The target is a HAD hydrolase-like protein from Vallitalea.

Target sequence: MINNIIFDFDGTLVDTSEGIIKSMHYAFDKLNIPRVTDQEIRGVIGPPLPRMLEILLKTNDDELVLKCTNYFRERYSNDGLRELEMYPGVSETLINLYEEDINLYIVTSKPHMFVIDITEKLQMINYFKDISGIMINGKDLNKANRIERLVNKHELIKEETIMVGDRCEDIIAAKHNDIKCIGVNYGYGKNKDLLEEGACLTINSLKDILNYIRVSN

Starting minibinder sequence: GLSLEEKIELIRALWEEHKRTGSEEVFQAALAVVKQVWGSGNYEFTVKADEIFHEATELYFALRQ

Here is the predicted structure of the unmutated complex.
């Protein structure tokens, strides 16, 4: 029986790539750094922004990464928060899960303020019992630890809980918590074999989770 | 316009009002000011706004249980 679902956000519930790509362009332009391709940016969406920048810039220069992060967040908070699209079937799926009394949660590497603003604007915040985004002070970025705290806070039964995500980071974090993870094929991590990484299954649309829940319950 | 420091104090005041009233309008006003601080590009003040907002929303979800 599955009673609890923990979702990633970017690449799982909402396609946030437009806002991220445009804010990355802005930040690179401000620092006179040559732009990278949209596909390169899309391919690294998942970890916290500083890690994305380390990968894209091929650097461990903390000062450069911080400057780039600040320009990115400036543009994202002003404009990028509206440059998004909910994946097909997500709204209907969340409503159906909520009406079936499934407890819904978000754990994301996206800054907390951003995920709260977006979920409120998209009128989905009230379907969730809790939403956990990162703090931008650089503390508490480990997704497995943040899932563990959410599990403890809400006293979730791990055998009744699944994680849903689009990247290996989600699968790894779920595994550390002894929670099954369903991979979605439509997100930013689609160049990886999610089953090989340890997902218990993969789905091509979020609404397919309803069949999984109904068979398991 | 308000300075960044004045915006931080406004966020605190709006959060206290939201705790007392539960007002959705007050929540949206606080969120709007937080976004203005983030939009300034000033890291120090953005971190302050982030910490205040994170604490407020943790309480918000806890009270909805």
């Amino acid at each position: 029986m599955i009673n609890n679902i923990i979702f990633d956000f970017d690449g799982t519930l909402v396609d946030t790539s437009e806002g991220i790509i445009k804010s990355m362009h802005y930040a690179f332009d401000k620092l006179n750094i040559p732009r990278v391709t949209d596909q390169e940016i899309r391919g690294v969406i998942g970890p916290p922004l500083p890690r994305m920048l380390e990968i894209l810039l091929k650097t461990n220069d903390d000062e450069l990464v911080l400057k780039c992060t600040n320009y990115f967040r400036e543009r994202y908070s002003n404009d990028g928060l509206r440059e998004l699209e909910m994946y097909p079937g997500v709204s209907e799926t969340l409503i159906n899960l909520y009406e079936e009394d499934i407890n819904l949660y978000i754990v994301t590497s996206k800054p907390h303020m951003f995920v709260i603003d977006i979920t409120e604007k998209l009128q989905m915040i009230n379907y969730f019992k809790d939403i956990s985004g990162i703090m931008i002070n650089g503390k508490d970025l480990n997704k497995a630890n943040r899932i563990e705290r959410l599990v403890n806070k809400h006293e979730l039964i791990k055998e009744e809980t699944i994680m849903v995500g689009d990247r290996c980071e989600d699968i790894i974090a779920a595994k550390h918590n002894d929670i099954k993870c369903i991979g979605v094929n439509y997100g930013y991590g689609k160049n990886k074999d999610l089953l090989e990484e340890g997902a218990c299954l993969t789905i091509n649309s979020l609404k397919d989770i309803l069949n999984y829940i109904r068979v398991s319950n | 316009g308000l300075s960044l420091e004045e915006k931080i104090e406004l966020i605190r005041a709006l959060w206290e009002e939201h705790k007392r009233t539960g007002s959705e309008e007050v929540f949206q006003a606080a969120l709007a000011v937080v976004k203005q601080v983030w939009g300034s590009g000033n890291y120090e003040f953005t971190v302050k706004a982030d910490e205040i907002f994170h604490e407020a929303t943790e309480l918000y979800f806890a009270l909805r249980q």

All structures and binding effects described here are computed predictions, and none has been measured.

When D50E is applied to the starting design, which serves as the first template, binding is predicted to weaken. Asp50, in the binder's third helix, lies against target Ile136 and hydrogen-bonds to its backbone. Glutamate keeps both interactions and reaches target Met135. New polar contacts form further along the helix, while binder Lys35, Trp38 and Glu51 lose some packing. Since the charge is unchanged, the extra methylene probably shifts the fit around the backbone bond. Asp50 stays.

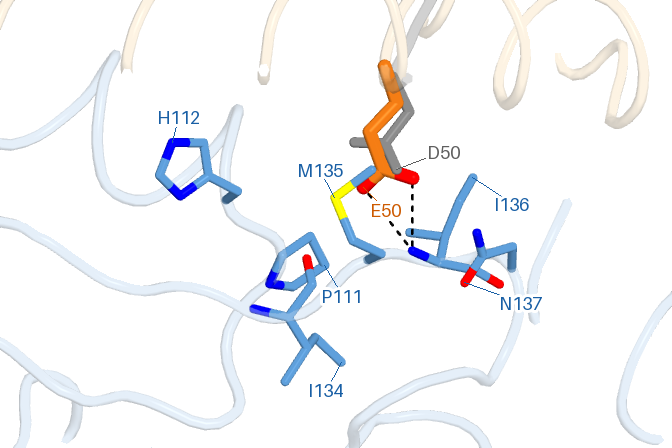
D50E beside target Met135, Ile136 and Asn137, with the old side chain in gray, the new one in orange and target residues in blue. Throughout, dashed lines are the polar contacts of just the one model drawn; only those that persist from model to model count as bonds in the text.

The predicted consequence of W38L for complex formation is a loss. Trp38, in the second helix, rests among target Arg73, Pro111, Met113, Phe114 and Ile136. Leucine reaches only Met113 and Phe114, and binder Leu31 and Lys35 also slip away from Met113. A small, branched side chain seems to cover too little of this largely nonpolar patch, and the mutant is set aside.

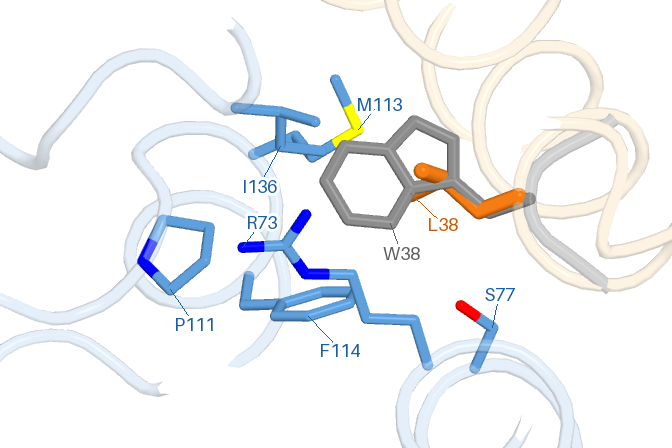
W38L among target Arg73, Pro111, Met113, Phe114 and Ile136.

With R64Y, the modelled binder underperforms the template. Arg64, at the end of the third helix, lies along target Asn126 and donates hydrogen bonds to the backbone of Asn126 and Phe128. Tyrosine finds no lasting partner, and binder Gln65 loses its bond to the backbone of target Lys129. A rigid phenol apparently cannot replace a flexible side chain tipped with donors suited to backbone carbonyls. Arg64 is retained.

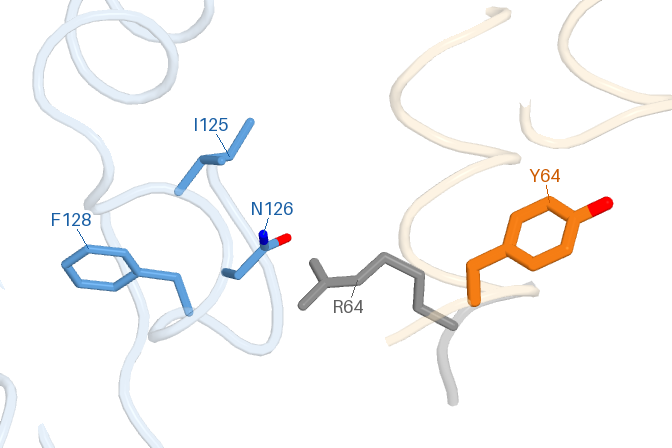
R64Y near target Ile125, Asn126 and Phe128.

Should D50I be made, recognition of the target is expected to deteriorate sharply. The mutant cannot be placed reliably on the target, so its contacts are unknown. Isoleucine's side chain cannot accept the hydrogen bond that aspartate takes from the backbone of target Ile136. Together with the glutamate result, this suggests that the site needs both a polar acceptor and a short reach. The template keeps its aspartate.

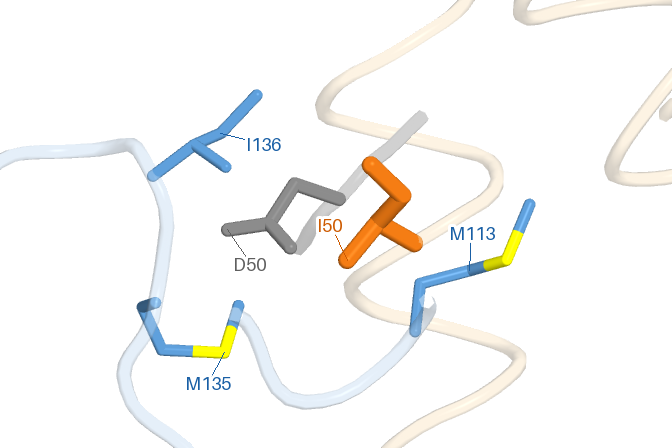
D50I with target Met113, Met135 and Ile136.

The modelled interface after W38F is plausibly more stable. Phenylalanine gives up tryptophan's contacts with target Arg73 and Pro111 but holds Met113, Phe114 and Ile136, the last of which leucine misses. These hydrophobic residues appear to be the important part of the patch, and a compact aromatic ring may fit them more comfortably than the bulkier indole. This mutant becomes the template.

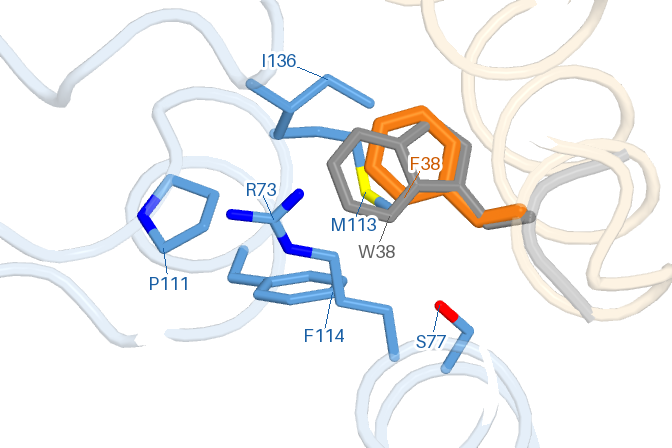
W38F among target Arg73, Pro111, Met113, Phe114 and Ile136.

When H18Y is applied, binding is predicted to strengthen. Position 18 lies in the first helix, and neither histidine nor tyrosine makes sustained contact with the target. Elsewhere, binder Tyr43 moves from target Asn70 to Ile136, binder Asp50 replaces Glu51 against target Met135, and binder Phe53 leaves target His112. These exchanges do not clearly explain the gain, which may arise from how the binder's helices settle together. Tyr18 joins Phe38 in the template.

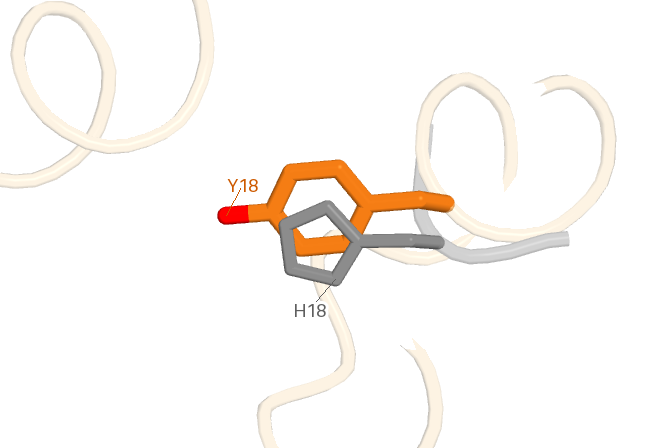
H18Y, with no target residue near enough to be drawn.

For Y60R, the computed consequence is no real difference in complex formation. Tyr60, in the third helix, leans on target Ile125, whereas arginine forms a salt bridge with target Glu120. Binder Phe27, Gln28 and Leu31 each lose some packing. An ion pair must pay for displacing water from both charges, and here it seems only to offset what is lost. The template keeps Tyr60.

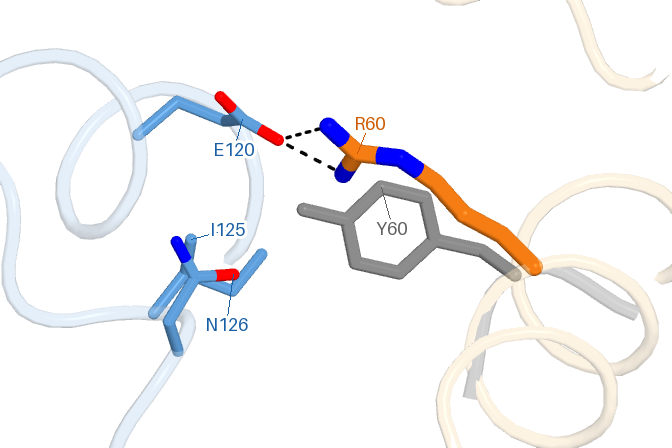
Y60R near target Glu120, Ile125 and Asn126.

The V34P mutant is predicted to underperform the template. Valine and proline alike only graze target Met113, so the direct contact says little. Proline, however, lacks the amide hydrogen that a helix relies on, and it probably distorts the second helix. Consistent with this, binder Phe27, Gln28 and Leu31 lose their packing against target Ile116, Glu120 and Met113, respectively. Val34 remains.

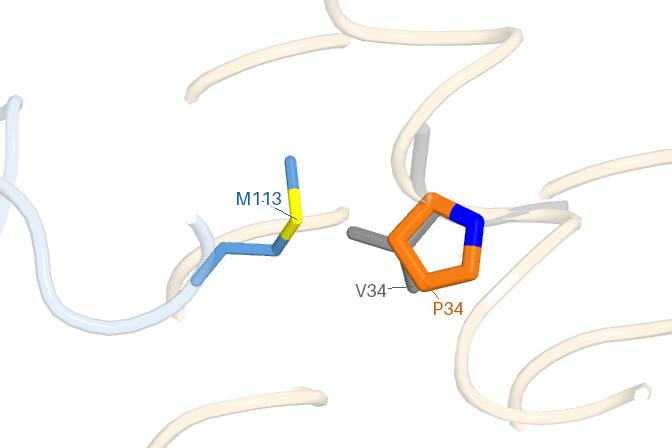
V34P beside target Met113.

Should Q28E be made, recognition is expected to continue essentially unaltered. Gln28, in the second helix, touches target Glu120 and hydrogen-bonds to it. Glutamate stays in contact but replaces that bond with a close approach of negative charges. The lack of a clear penalty suggests that the bond is worth little and that solvent may screen the repulsion. The substitution is not carried forward.

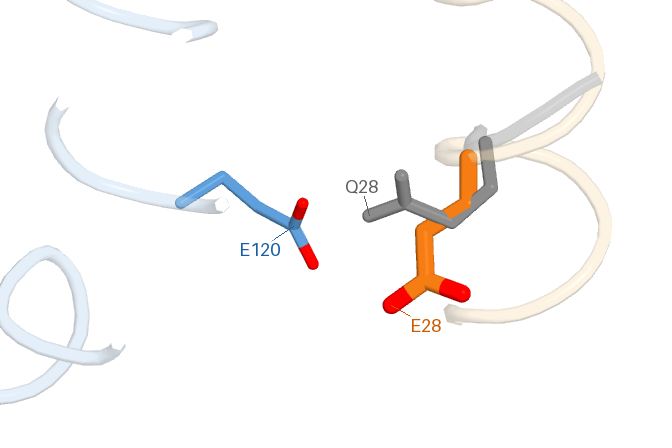
Q28E beside target Glu120.

After F38M, the predicted interface is plausibly less stable. Methionine meets the same target residues as phenylalanine, namely Met113, Phe114 and Ile136, while binder Val47 loses contact with Ile136 and other packing shifts nearby. Having the same partners need not mean fitting equally well: a flexible thioether probably offers a less complementary surface than a flat ring and costs more to immobilize. Phe38 is kept.

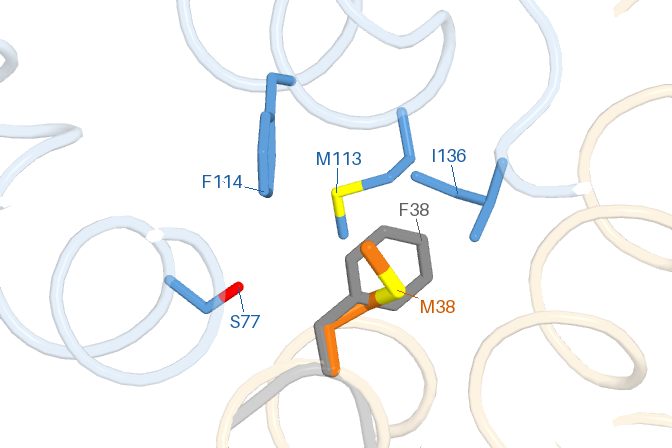
F38M among target Ser77, Met113, Phe114 and Ile136.

When T57Y is applied, the hold on the target is predicted to weaken. Thr57, in the third helix, sits against target His112 and Ile116 and hydrogen-bonds to the histidine. Tyrosine keeps the packing but bonds instead to target Asp130 and the backbone of Ile131. Meanwhile, binder Phe27 and Phe61 lose contact with Ile116. The large ring may crowd its neighbours at a cost that the new bonds do not repay, and Thr57 stays.

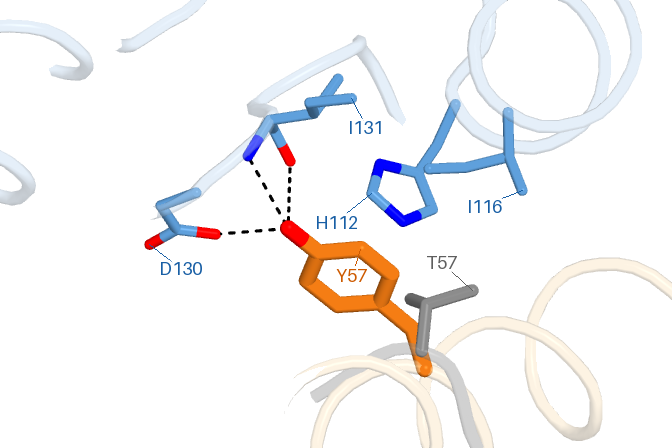
T57Y with target His112, Ile116, Asp130 and Ile131.

V34I brings a computed loss in complex formation. Isoleucine makes fuller contact with target Met113 than valine does, and binder Tyr43 and Phe53 regain contacts, although binder Asp50 leaves target Met135. The contacts do not account for the loss. Possibly the added methyl group disturbs the arrangement of other side chains around Met113. The template is unchanged.

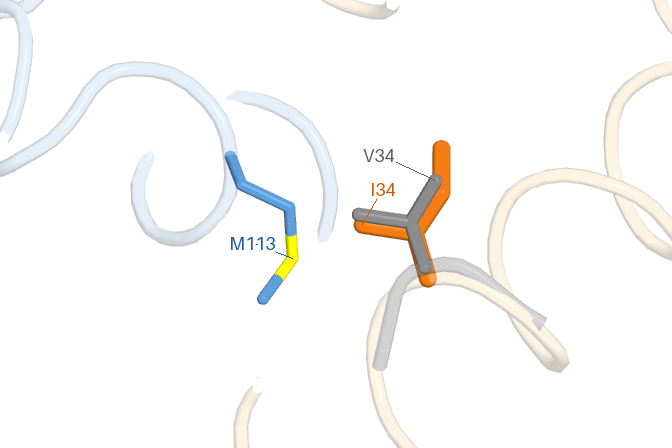
V34I beside target Met113.

With L31K, the modelled binder performs much like the template. Leu31, in the second helix, lies against target Met113 and Asp117. Lysine trades this packing for salt bridges to target Asp117 and Glu120, and binder Phe27 and Gln28 lose packing too. The position faces a border between nonpolar and acidic surface, which may be why either chemistry serves. Leu31 is retained.

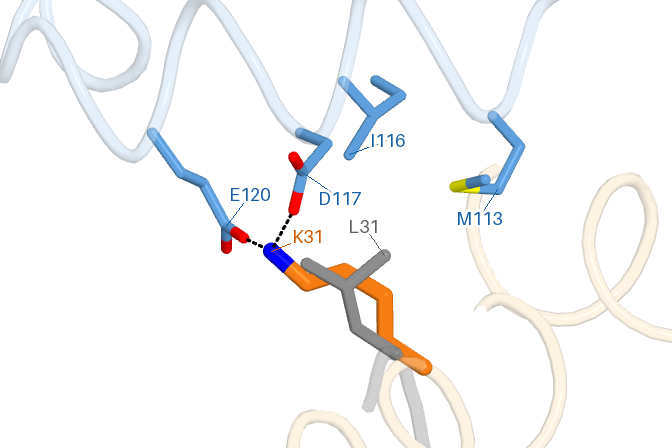
L31K near target Met113, Ile116, Asp117 and Glu120.

Should F27A be made, recognition is expected to deteriorate. Phe27 reaches from the second helix to target Ile116, and alanine is too short to do so. Binder Thr57 also loses its packing against target His112. Because the Phe27 contact disappears without clear penalty in Y60R and L31K, the ring may matter more as a support for the binder's own helices than as a partner for Ile116. Phe27 stays.

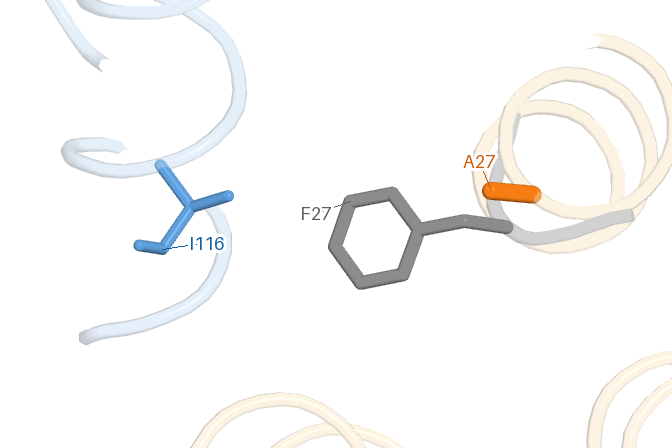
F27A beside target Ile116.

The modelled interface after Q28S is plausibly as stable as before. Serine preserves the hydrogen bond to target Glu120 but lacks glutamine's packing against it. As with glutamate, the change hardly registers, which suggests a peripheral position tolerant of different polar side chains. Gln28 remains in the template.

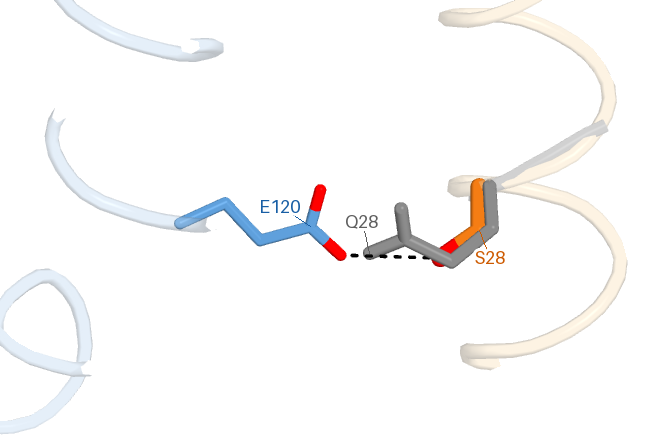
Q28S beside target Glu120.

When A30L is applied, binding is predicted to strengthen. Neither alanine nor leucine at this second-helix position has a persistent partner on the target. Binder Tyr43 and Phe53 recover contact with target Asn70 and His112, while binder Phe27 and Asp50 part from target Ile116 and Met135. These shifts offer no clear explanation, but the larger hydrophobic side chain may fill space within the binder and steady its binding face. Leu30 is carried forward.

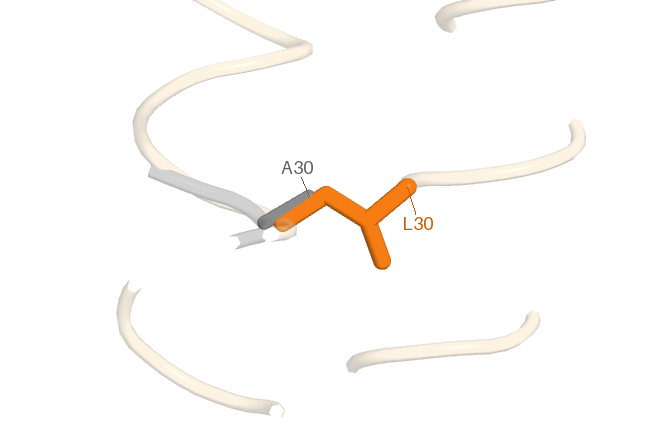
A30L, with no target residue near enough to be drawn.

The best design overall is H18Y+A30L+W38F. It is predicted to bind far better than the starting design, and its interface is modelled with confidence.

Final sequence: GLSLEEKIELIRALWEEYKRTGSEEVFQALLAVVKQVFGSGNYEFTVKADEIFHEATELYFALRQ

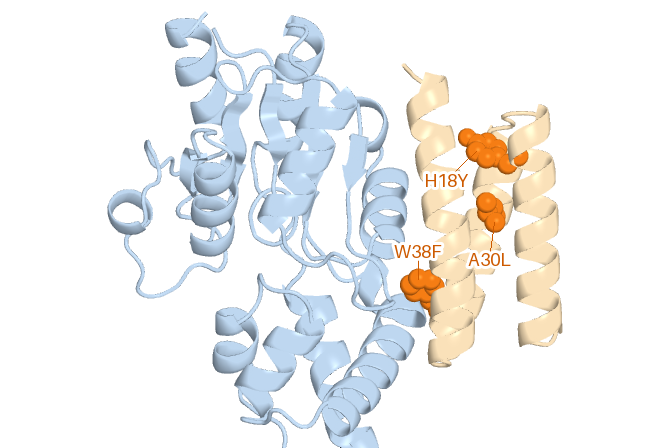
The final complex, with the target in pale blue, the binder in pale orange and the side chains of H18Y+A30L+W38F as orange spheres.

The predictions favor a binder whose second and third helices cover the target's nonpolar Met113, Phe114, Ile116 and Ile136 and form hydrogen bonds to nearby backbone. Among the residues tried, binder position 38 does best with phenylalanine's compact ring, position 50 with aspartate's short acceptor, position 57 with the small, polar threonine, and position 64 with arginine's long donor near target Asn126. Binder Phe53 and Phe61 add aromatic packing and Lys35 pairs with target Asp117, although no substitution tests them. Tyr18, Phe27 and Leu30 are also favored, probably as bulky support behind the interface.

There is latitude near target Asp117 and Glu120, where binder position 28 accepts other polar residues and new salt bridges from positions 31 and 60 bring no clear predicted gain. The changes to avoid are a hydrophobic replacement for Asp50 above all, then a longer acid there, leucine or methionine at 38, tyrosine at 57 or 64, proline or isoleucine in place of Val34, and removal of the ring at 27.